# Designing a nanobody against a fatty-acid-CoA ligase

The target is a fatty-acid-CoA ligase from Mycobacterium tuberculosis.

Target sequence: MVDGANHYPEDIEATIQEITGGRVVAIAVPDDRTEKLVTIIELMKRGRTDEEEKNRLRTVKREVASAISRSHRLRVADVVMVAPGSIPVTTSGKVRRSASVERYLHHEFSRLDAMA

Starting nanobody, numbered sequentially along the chain: EVQLVESGGGLVQPGGSLRLSCAASGSNVSNYLAAWYRQAPGKGRELVAGITYEGRTFYADSVKGRFTISRDNAKNTLYLQMNSLRPEDTAVYYCAFWDYDAGLFSFRSYWGQGTLVTVSS

Co-folded model of the target and the binder:
């Protein structure tokens, strides 16, 4: 639940981009009771081993959730970490939030922290 | 500002049908994700059905095969066709819309006042 203040997706995305450096989209999606905040984050692989990469992804997820809580007073319900190129964009390179909602709801994102 | 008015609720016998409508005014909602929720007495609100701006639909398991969500963009109206109604479908039904292009988050889900559906002998 949001505290009655206006939240622009661009402001949320900018906060995350300071941490991760890549393309980010923030969306609100329907859930069982009302709606939830979901963030989808493109990340390059950086760990030299699978264990290092899993640990890095855990750290990113924690840092993103913490930063959004501090800066915007919002709880992030899901942090979706994906390979570069996964977020739908316009021909001009702008993120497509409606398309991202559709892909999220139909489980069409390949999550980096899932088993291969 | 988007204003939503639900209609089509009422009393119906088990096995019957109703069609709910949600007329939107104030803005064109063709590009919004839209959904129906319901709240039975003494229970929390639950998602019933949704439709994306590209027309892909999704349903709660409890209503699959019986309910159909649709929209008519020319009339700026969302519909829920409810067939094979059961007493457990008794609830207040709410329509909702999300405007992803406006960039506003928690206050840019728009909700109707609700329409009561009672399924009883």
């Amino acid at each position: 639940m949001v505290d009655g203040a206006n939240h622009y997706p661009e402001d949320i995305e900018a906060t995350i981009q300071e941490i991760t450096g890549g393309r980010v989209v923030a969306i609100a999606v329907p859930d069982d009771r009302t709606e939830k905040l979901v963030t989808i984050i493109e990340l390059m692989k950086r760990g030299r081993t699978d264990e290092e990469e899993k640990n890095r992804l855990r750290t990113v997820k924690r840092e993103v959730a913490s930063a959004i809580s501090r800066s915007h007073r919002l709880r992030v319900a899901d942090v979706v970490m994906v390979a570069p190129g996964s977020i739908p964009v316009t021909t001009s390179g702008k993120v497509r939030r409606s398309a991202s909602v559709e892909r999220y709801l139909h489980h069409e994102f390949s999550r980096l922290d899932a088993m291969a | 500002e988007v204003q939503l008015v639900e209609s089509g609720g009422g009393l119906v016998q088990p096995g019957g049908s109703l069609r709910l409508s949600c007329a939107a005014s104030g803005s064109n909602v063709s590009n919004y994700l839209a959904a129906w929720y319901r709240q039975a007495p003494g229970k929390g609100r639950e998602l019933v059905a949704g439709i994306t701006y590209e027309g892909r639909t999704f349903y709660a398991d409890s209503v699959k095969g019986r309910f159909t969500i649709s929209r008519d963009n020319a009339k700026n109206t969302l519909y829920l066709q409810m067939n094979s109604l059961r007493p457990e479908d008794t609830a207040v039904y709410y329509c909702a819309f999300w405007d992803y292009d406006a960039g506003l988050f928690s206050f840019r889900s728009y909700w109707g006042q609700g329409t009561l559906v009672t399924v009883s002998s």

All structures and outcomes here are computed predictions, not measurements, and real binding may differ.

## The three binding loops

Q: What happens when the binder takes L33Y in CDR1 and D101Y in CDR3?

A: Predicted affinity is lower, so the starting design remains the current lead. Both substitutions add bulky rings, and one removes a negative charge. Neither design is placed reliably on the target, so contacts cannot explain the loss.

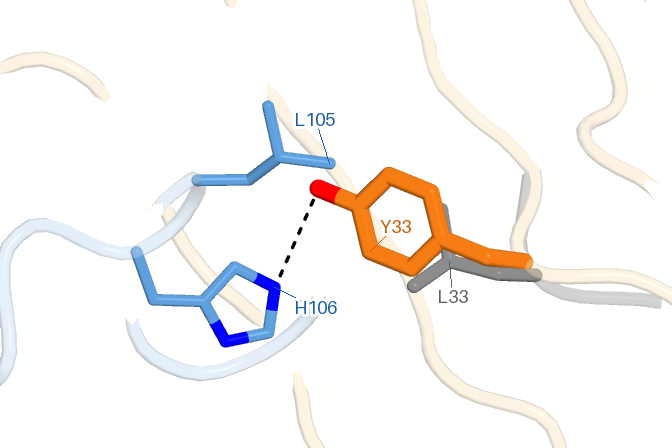
L33Y with target L105 and H106, the old binder overlaid on the new pose; the old side chain is gray, the new one orange and the target's residues blue. These views use one predicted model apiece and draw its polar contacts as dashes; some don't hold up in repeat predictions, and the text doesn't count them.

Q: How does R56S in CDR2 fare alongside S109Y in CDR3?

A: The mutant is inferior by the score. One loop gives up a long, positive side chain while the other gains an aromatic one, and the binding mode stays uncertain.

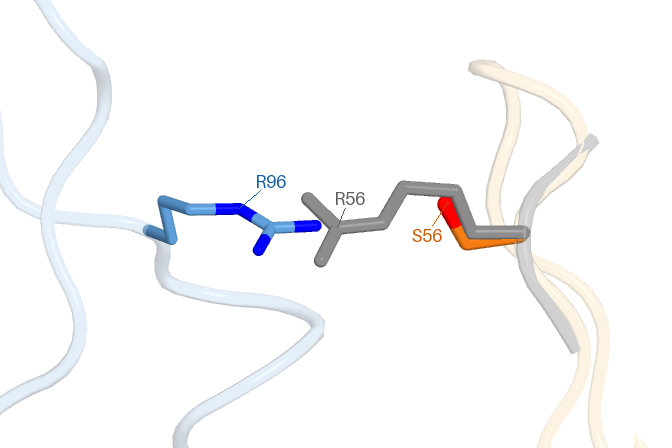
R56S with target R96, the old binder overlaid on the new pose.

Q: What about two ring swaps, Y53H in CDR2 and Y100F in CDR3?

A: They give a predicted loss. Each removes a tyrosine hydroxyl, though without a dependable complex no broken hydrogen bond can be identified.

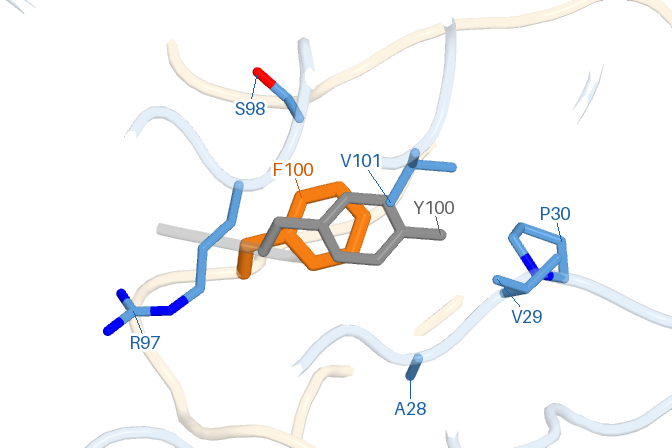
Y100F with target A28, P30, S98 and V101.

Q: What do Y53N and R56Q in CDR2 do together with S106I in CDR3?

A: Predicted affinity is lower. Neutral amides replace a ring and a charge, and CDR3 becomes more hydrophobic. Where these side chains meet the target is unresolved.

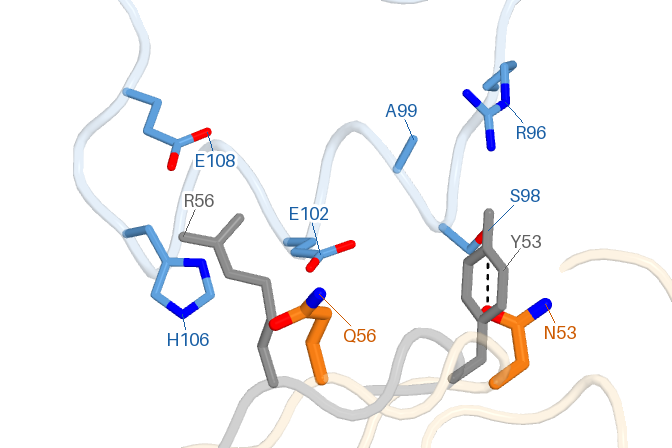
R56Q and Y53N with target R96, S98, E102, H106 and E108.

Q: How does CDR3 respond to W98F, D101N and L104A?

A: The result is a predicted loss. Two hydrophobic side chains shrink and an acid becomes neutral, but their effects cannot be separated.

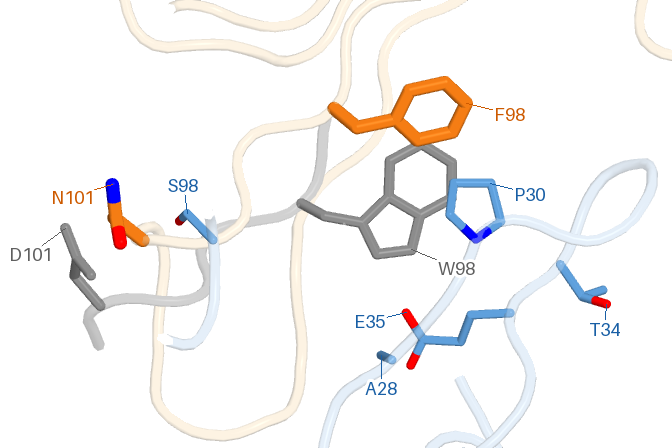
W98F and D101N with target A28, P30, T34, E35 and S98.

Q: What if W98F is paired with R56G in CDR2?

A: This mutant is inferior by the score. Glycine removes a charge and can loosen a loop. W98F has now appeared in two losses, though never alone.

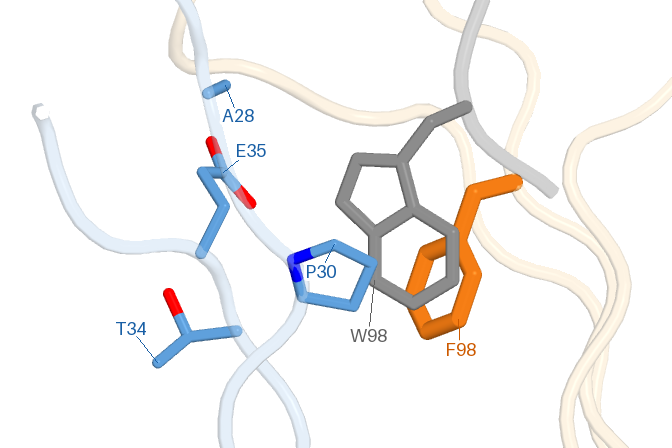
W98F with target A28, P30, T34 and E35.

Q: What follows from Y100R and S109M, both in CDR3?

A: Predicted affinity is about unchanged, and the current lead stays. A positive charge replaces a ring and methionine replaces a small polar group, yet the binder still finds no convincing placement.

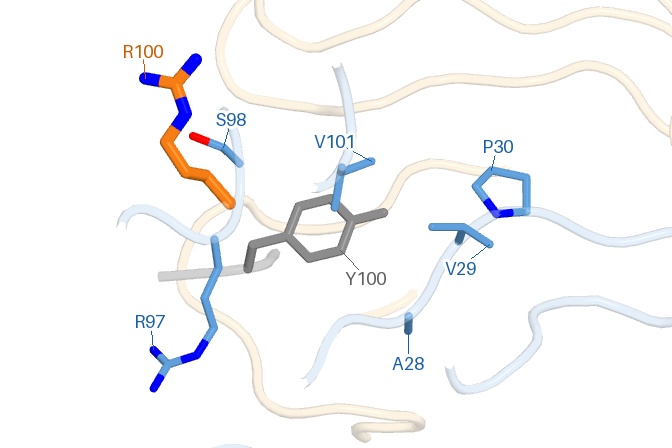
Y100R with target A28, P30, R97 and V101.

Q: How do Y53E and F58L in CDR2 compare with the current lead?

A: The pair is inferior by the score. The loop loses two aromatic rings and gains an acid beside its own E54, with no trustworthy contacts to show which matters.

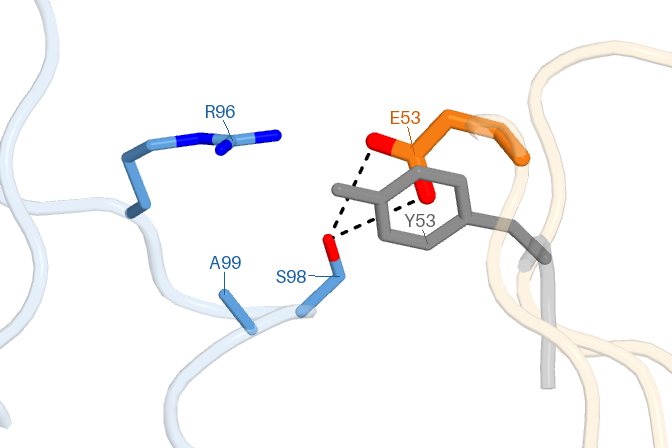
Y53E with target R96, S98 and A99.

Q: What comes of L33V in CDR1 with F105W in CDR3?

A: A predicted loss follows. Both positions stay hydrophobic, one smaller and one larger, but the model is too uncertain to judge their fit.

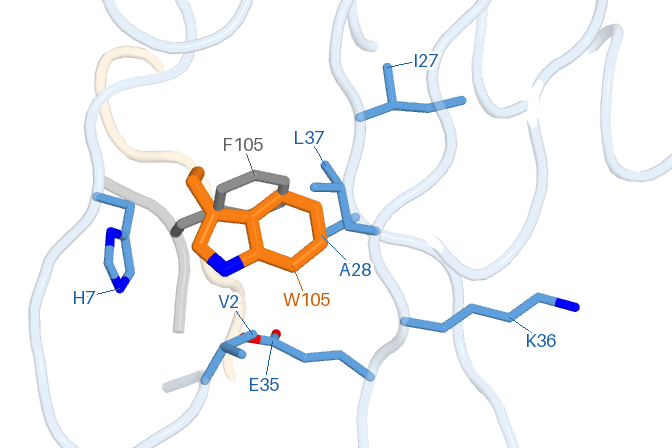
F105W with target V2, H7, I27 and L37.

Q: What about Y53I and R56K in CDR2, plus D101V in CDR3?

A: Predicted affinity is lower. Position 56 keeps its positive charge, while the other two take branched hydrophobic side chains. The structural cause is unknown.

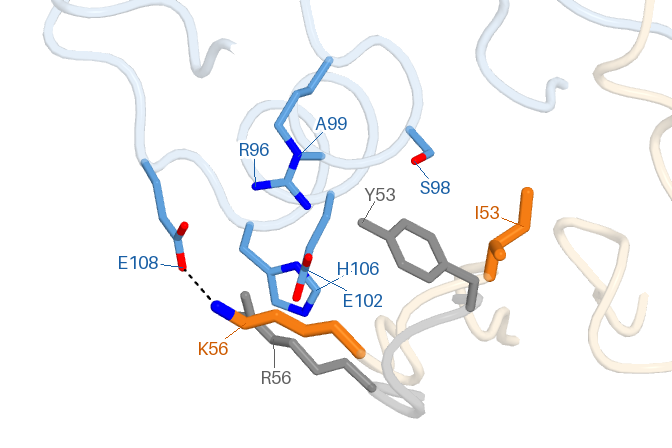
R56K and Y53I with target R96, S98, E102, H106 and E108.

Q: How does the binder fare with G103T and R108N in CDR3?

A: It is inferior by the score. Replacing glycine restricts the backbone and replacing arginine removes a charge; either could contribute.

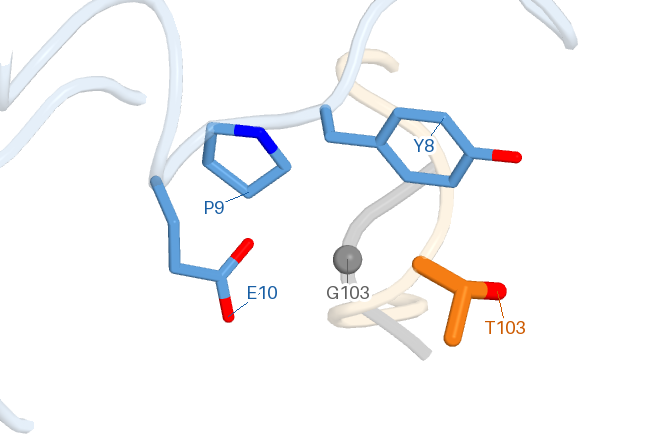
G103T with target Y8, P9 and E10.

Q: And G103S in CDR3, combined with N28T in CDR1?

A: This is a predicted loss, leaving the starting design as the current lead. Both mutants lacking G103 lose ground, which may reflect a need for flexibility, although each carries a second substitution.

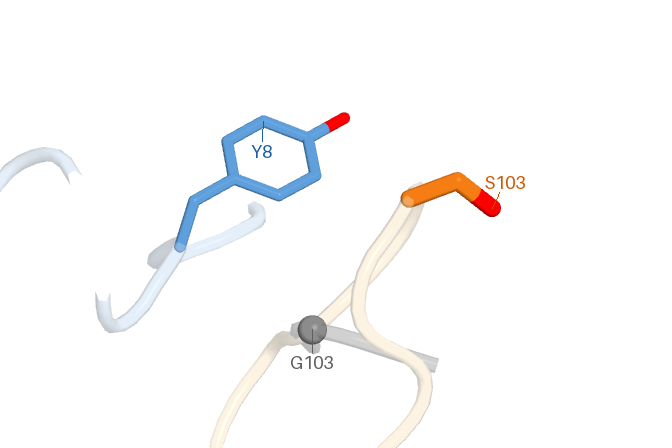
G103S with target Y8, the old binder overlaid on the new pose.

## CDR2 and the far end of CDR3

Q: What do E54S in CDR2 and F107L in CDR3 do?

A: They bring a large predicted gain, and this mutant becomes the current lead. The binder now has a credible position on the target: its S54 hydrogen-bonds to target E102, and its L107 grazes target A28.

A glutamate at position 54 would plausibly repel target E102, whereas serine offers that acid a hydroxyl. The smaller leucine may also help CDR3 settle. Neither substitution is tested alone, so the credit cannot be divided.

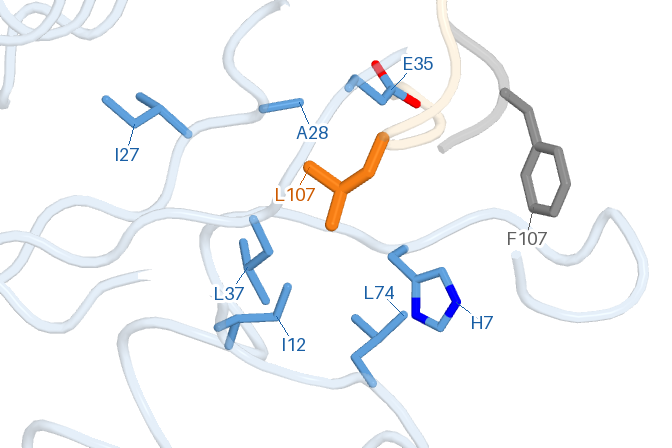
F107L with target H7, I27, A28, E35 and L37, the old binder overlaid on the new pose.

Q: What happens with T52A in CDR2 and R108I in CDR3?

A: Predicted affinity is much lower, and both are discarded. In the current lead, binder T52 rests against target E102 and hydrogen-bonds to it, while binder R108 has no consistent partner. The mutant no longer docks convincingly. Losing the threonine hydroxyl is a likely cause, though R108I could also disturb its loop.

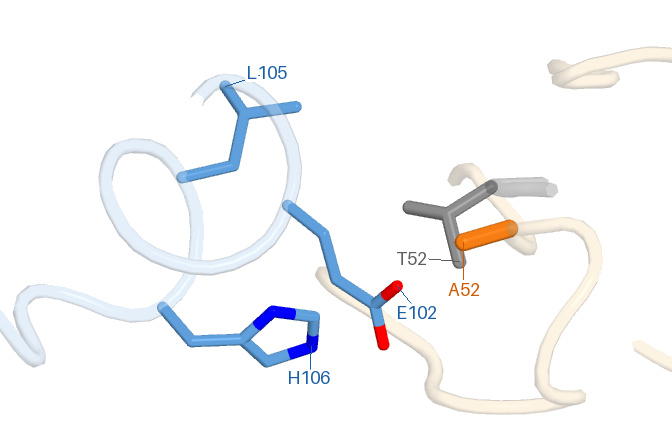
T52A with target E102, L105 and H106.

Q: How do Y53F in CDR2 and F105I in CDR3 fare?

A: The mutant is superior by the score and becomes the current lead. Binder F105 touches only target P9, whereas I105 nestles among target V2, H7, P9, I12, A26, I27 and L37, with a backbone-to-backbone hydrogen bond to H7. Binder F53 keeps the tyrosine's contact with target S98 but gives up those with A99 and E102 and a hydrogen bond to R96.

Elsewhere, the backbone of binder S54 gains a hydrogen bond to target E102, while binder R56 stops leaning on that acid. Binder W98 reaches target T34, and binder L47 rearranges its bond to target D32. Binder Y37 loses its bond to the target T34 backbone. Isoleucine probably fits the largely hydrophobic patch better than a broad ring, but its effect is not isolated.

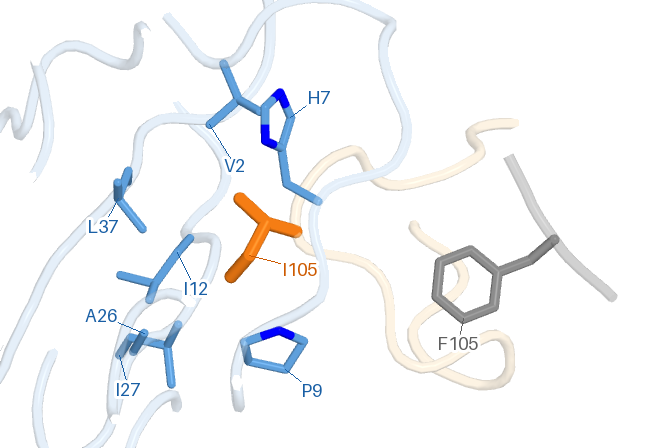
F105I with target V2, H7, P9, I12, A26, I27 and L37, the old binder overlaid on the new pose.

## Around target P30 and the nearby helix

Q: What results from N28T in CDR1, F58L in CDR2 and W98Y in CDR3?

A: Predicted affinity is higher, and all three enter the current lead. Binder Y98 keeps the tryptophan's contact with target P30, drops those with T34 and E35, and hydrogen-bonds to the D32 backbone. Binder L58 meets target L105 and H106, where phenylalanine meets only L105. Binder position 28 has no lasting contact before or after.

Binder L107 gains target P30. In the framework, R45 exchanges a hydrogen bond to the target R33 backbone for a salt bridge with target D32, though it also nears R33's positive charge. Binder Y37 and L47 lose hydrogen bonds to target D31 and D32, respectively.

Tyrosine may suit position 98 by combining a ring with a hydroxyl, which W98F lacks. N28T and F58L both appear in earlier losses, a reminder that a mutant's outcome is no verdict on each substitution.

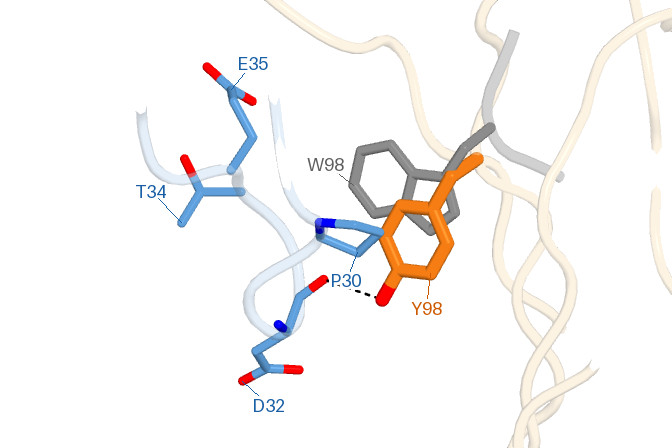
W98Y with target P30, D32, T34 and E35.

Q: What about L33I in CDR1 with D101T in CDR3?

A: The pair yields a predicted gain and is carried forward. Binder L33 sits against target P30, whereas I33 only brushes P30, V101 and L105. Binder position 101 has no regular partner in either form, and binder L58 loses its contact with target L105.

These contacts do not explain the gain. A change in loop shape is possible, and the earlier losses involving both positions come from different side chains in a different background.

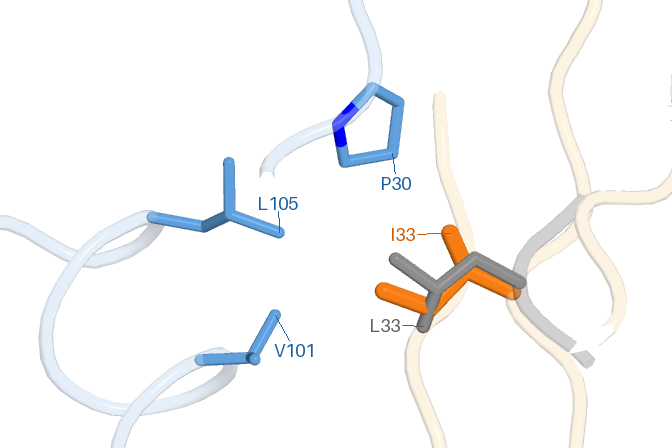
L33I with target P30, V101 and L105.

Q: How does the binder respond to F53L in CDR2 and Y100F in CDR3?

A: It is far inferior by the score, so the current lead stands. There, binder F53 lies against target S98 and V101, while binder Y100 touches target A28 and V101 and hydrogen-bonds to the A28 backbone. The mutant's placement becomes unreliable.

Phenylalanine lacks the hydroxyl that probably makes this bond, and leucine lacks a flat ring for packing. Either could matter, since neither mutant carrying Y100F leaves position 53 alone.

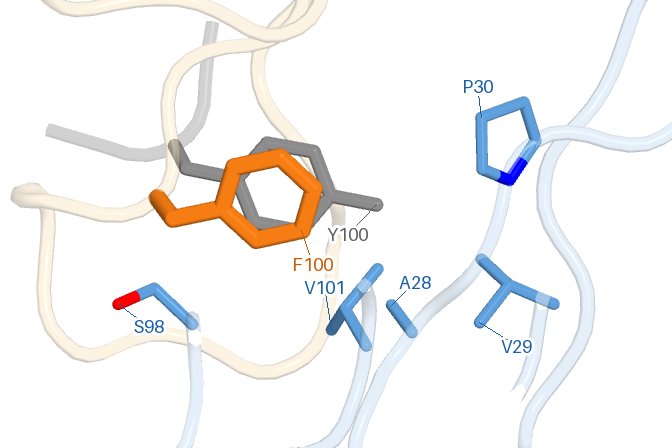
Y100F with target A28, V29, P30, S98 and V101.

## The interface as a whole

The best design carries N28T, L33I, Y53F, E54S, F58L, W98Y, D101T, F105I and F107L. Its predicted affinity is much higher than the starting design's, and its interface is modelled with confidence.

Final sequence: EVQLVESGGGLVQPGGSLRLSCAASGSTVSNYIAAWYRQAPGKGRELVAGITFSGRTLYADSVKGRFTISRDNAKNTLYLQMNSLRPEDTAVYYCAFYDYTAGLISLRSYWGQGTLVTVSS

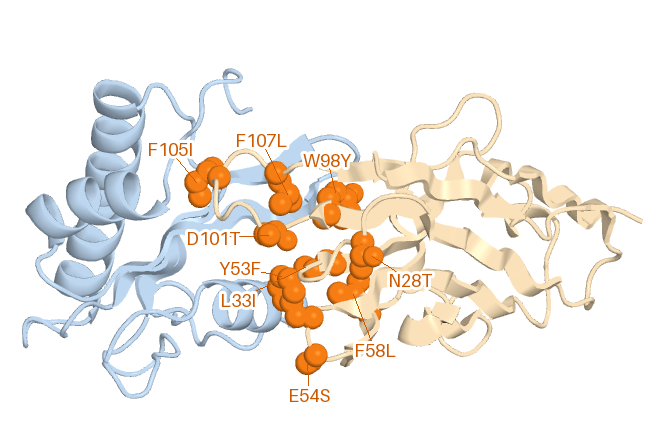
The final complex, with the target pale blue, the binder pale orange and side chains that differ from the start as orange spheres.

In CDR2, the predictions favor small hydroxyl-bearing side chains at binder 52 and 54 to hydrogen-bond with target E102. Around them, binder F53 covers target S98 and V101, binder L58 and R56 meet target H106, and R56 forms a salt bridge with target E108.

In CDR3, they favor tyrosines at 98 and 100, which combine packing with hydrogen bonds to the target backbone at D32 and A28. Branched hydrophobic side chains suit the stretch that follows: binder L104 against target N6 and Y8, binder I105 in the patch around target P9, I12, I27 and L37, and binder L107 against target A28, P30 and E35. Framework Y37, R45 and W111 gather around target D32 and R33.

The predictions argue against an acid at binder 54, a bulky ring at 105 or 107, and removing the ring at 53 or the hydroxyl at 52 or 100. Each of these cautions is inferred from mutants with more than one substitution.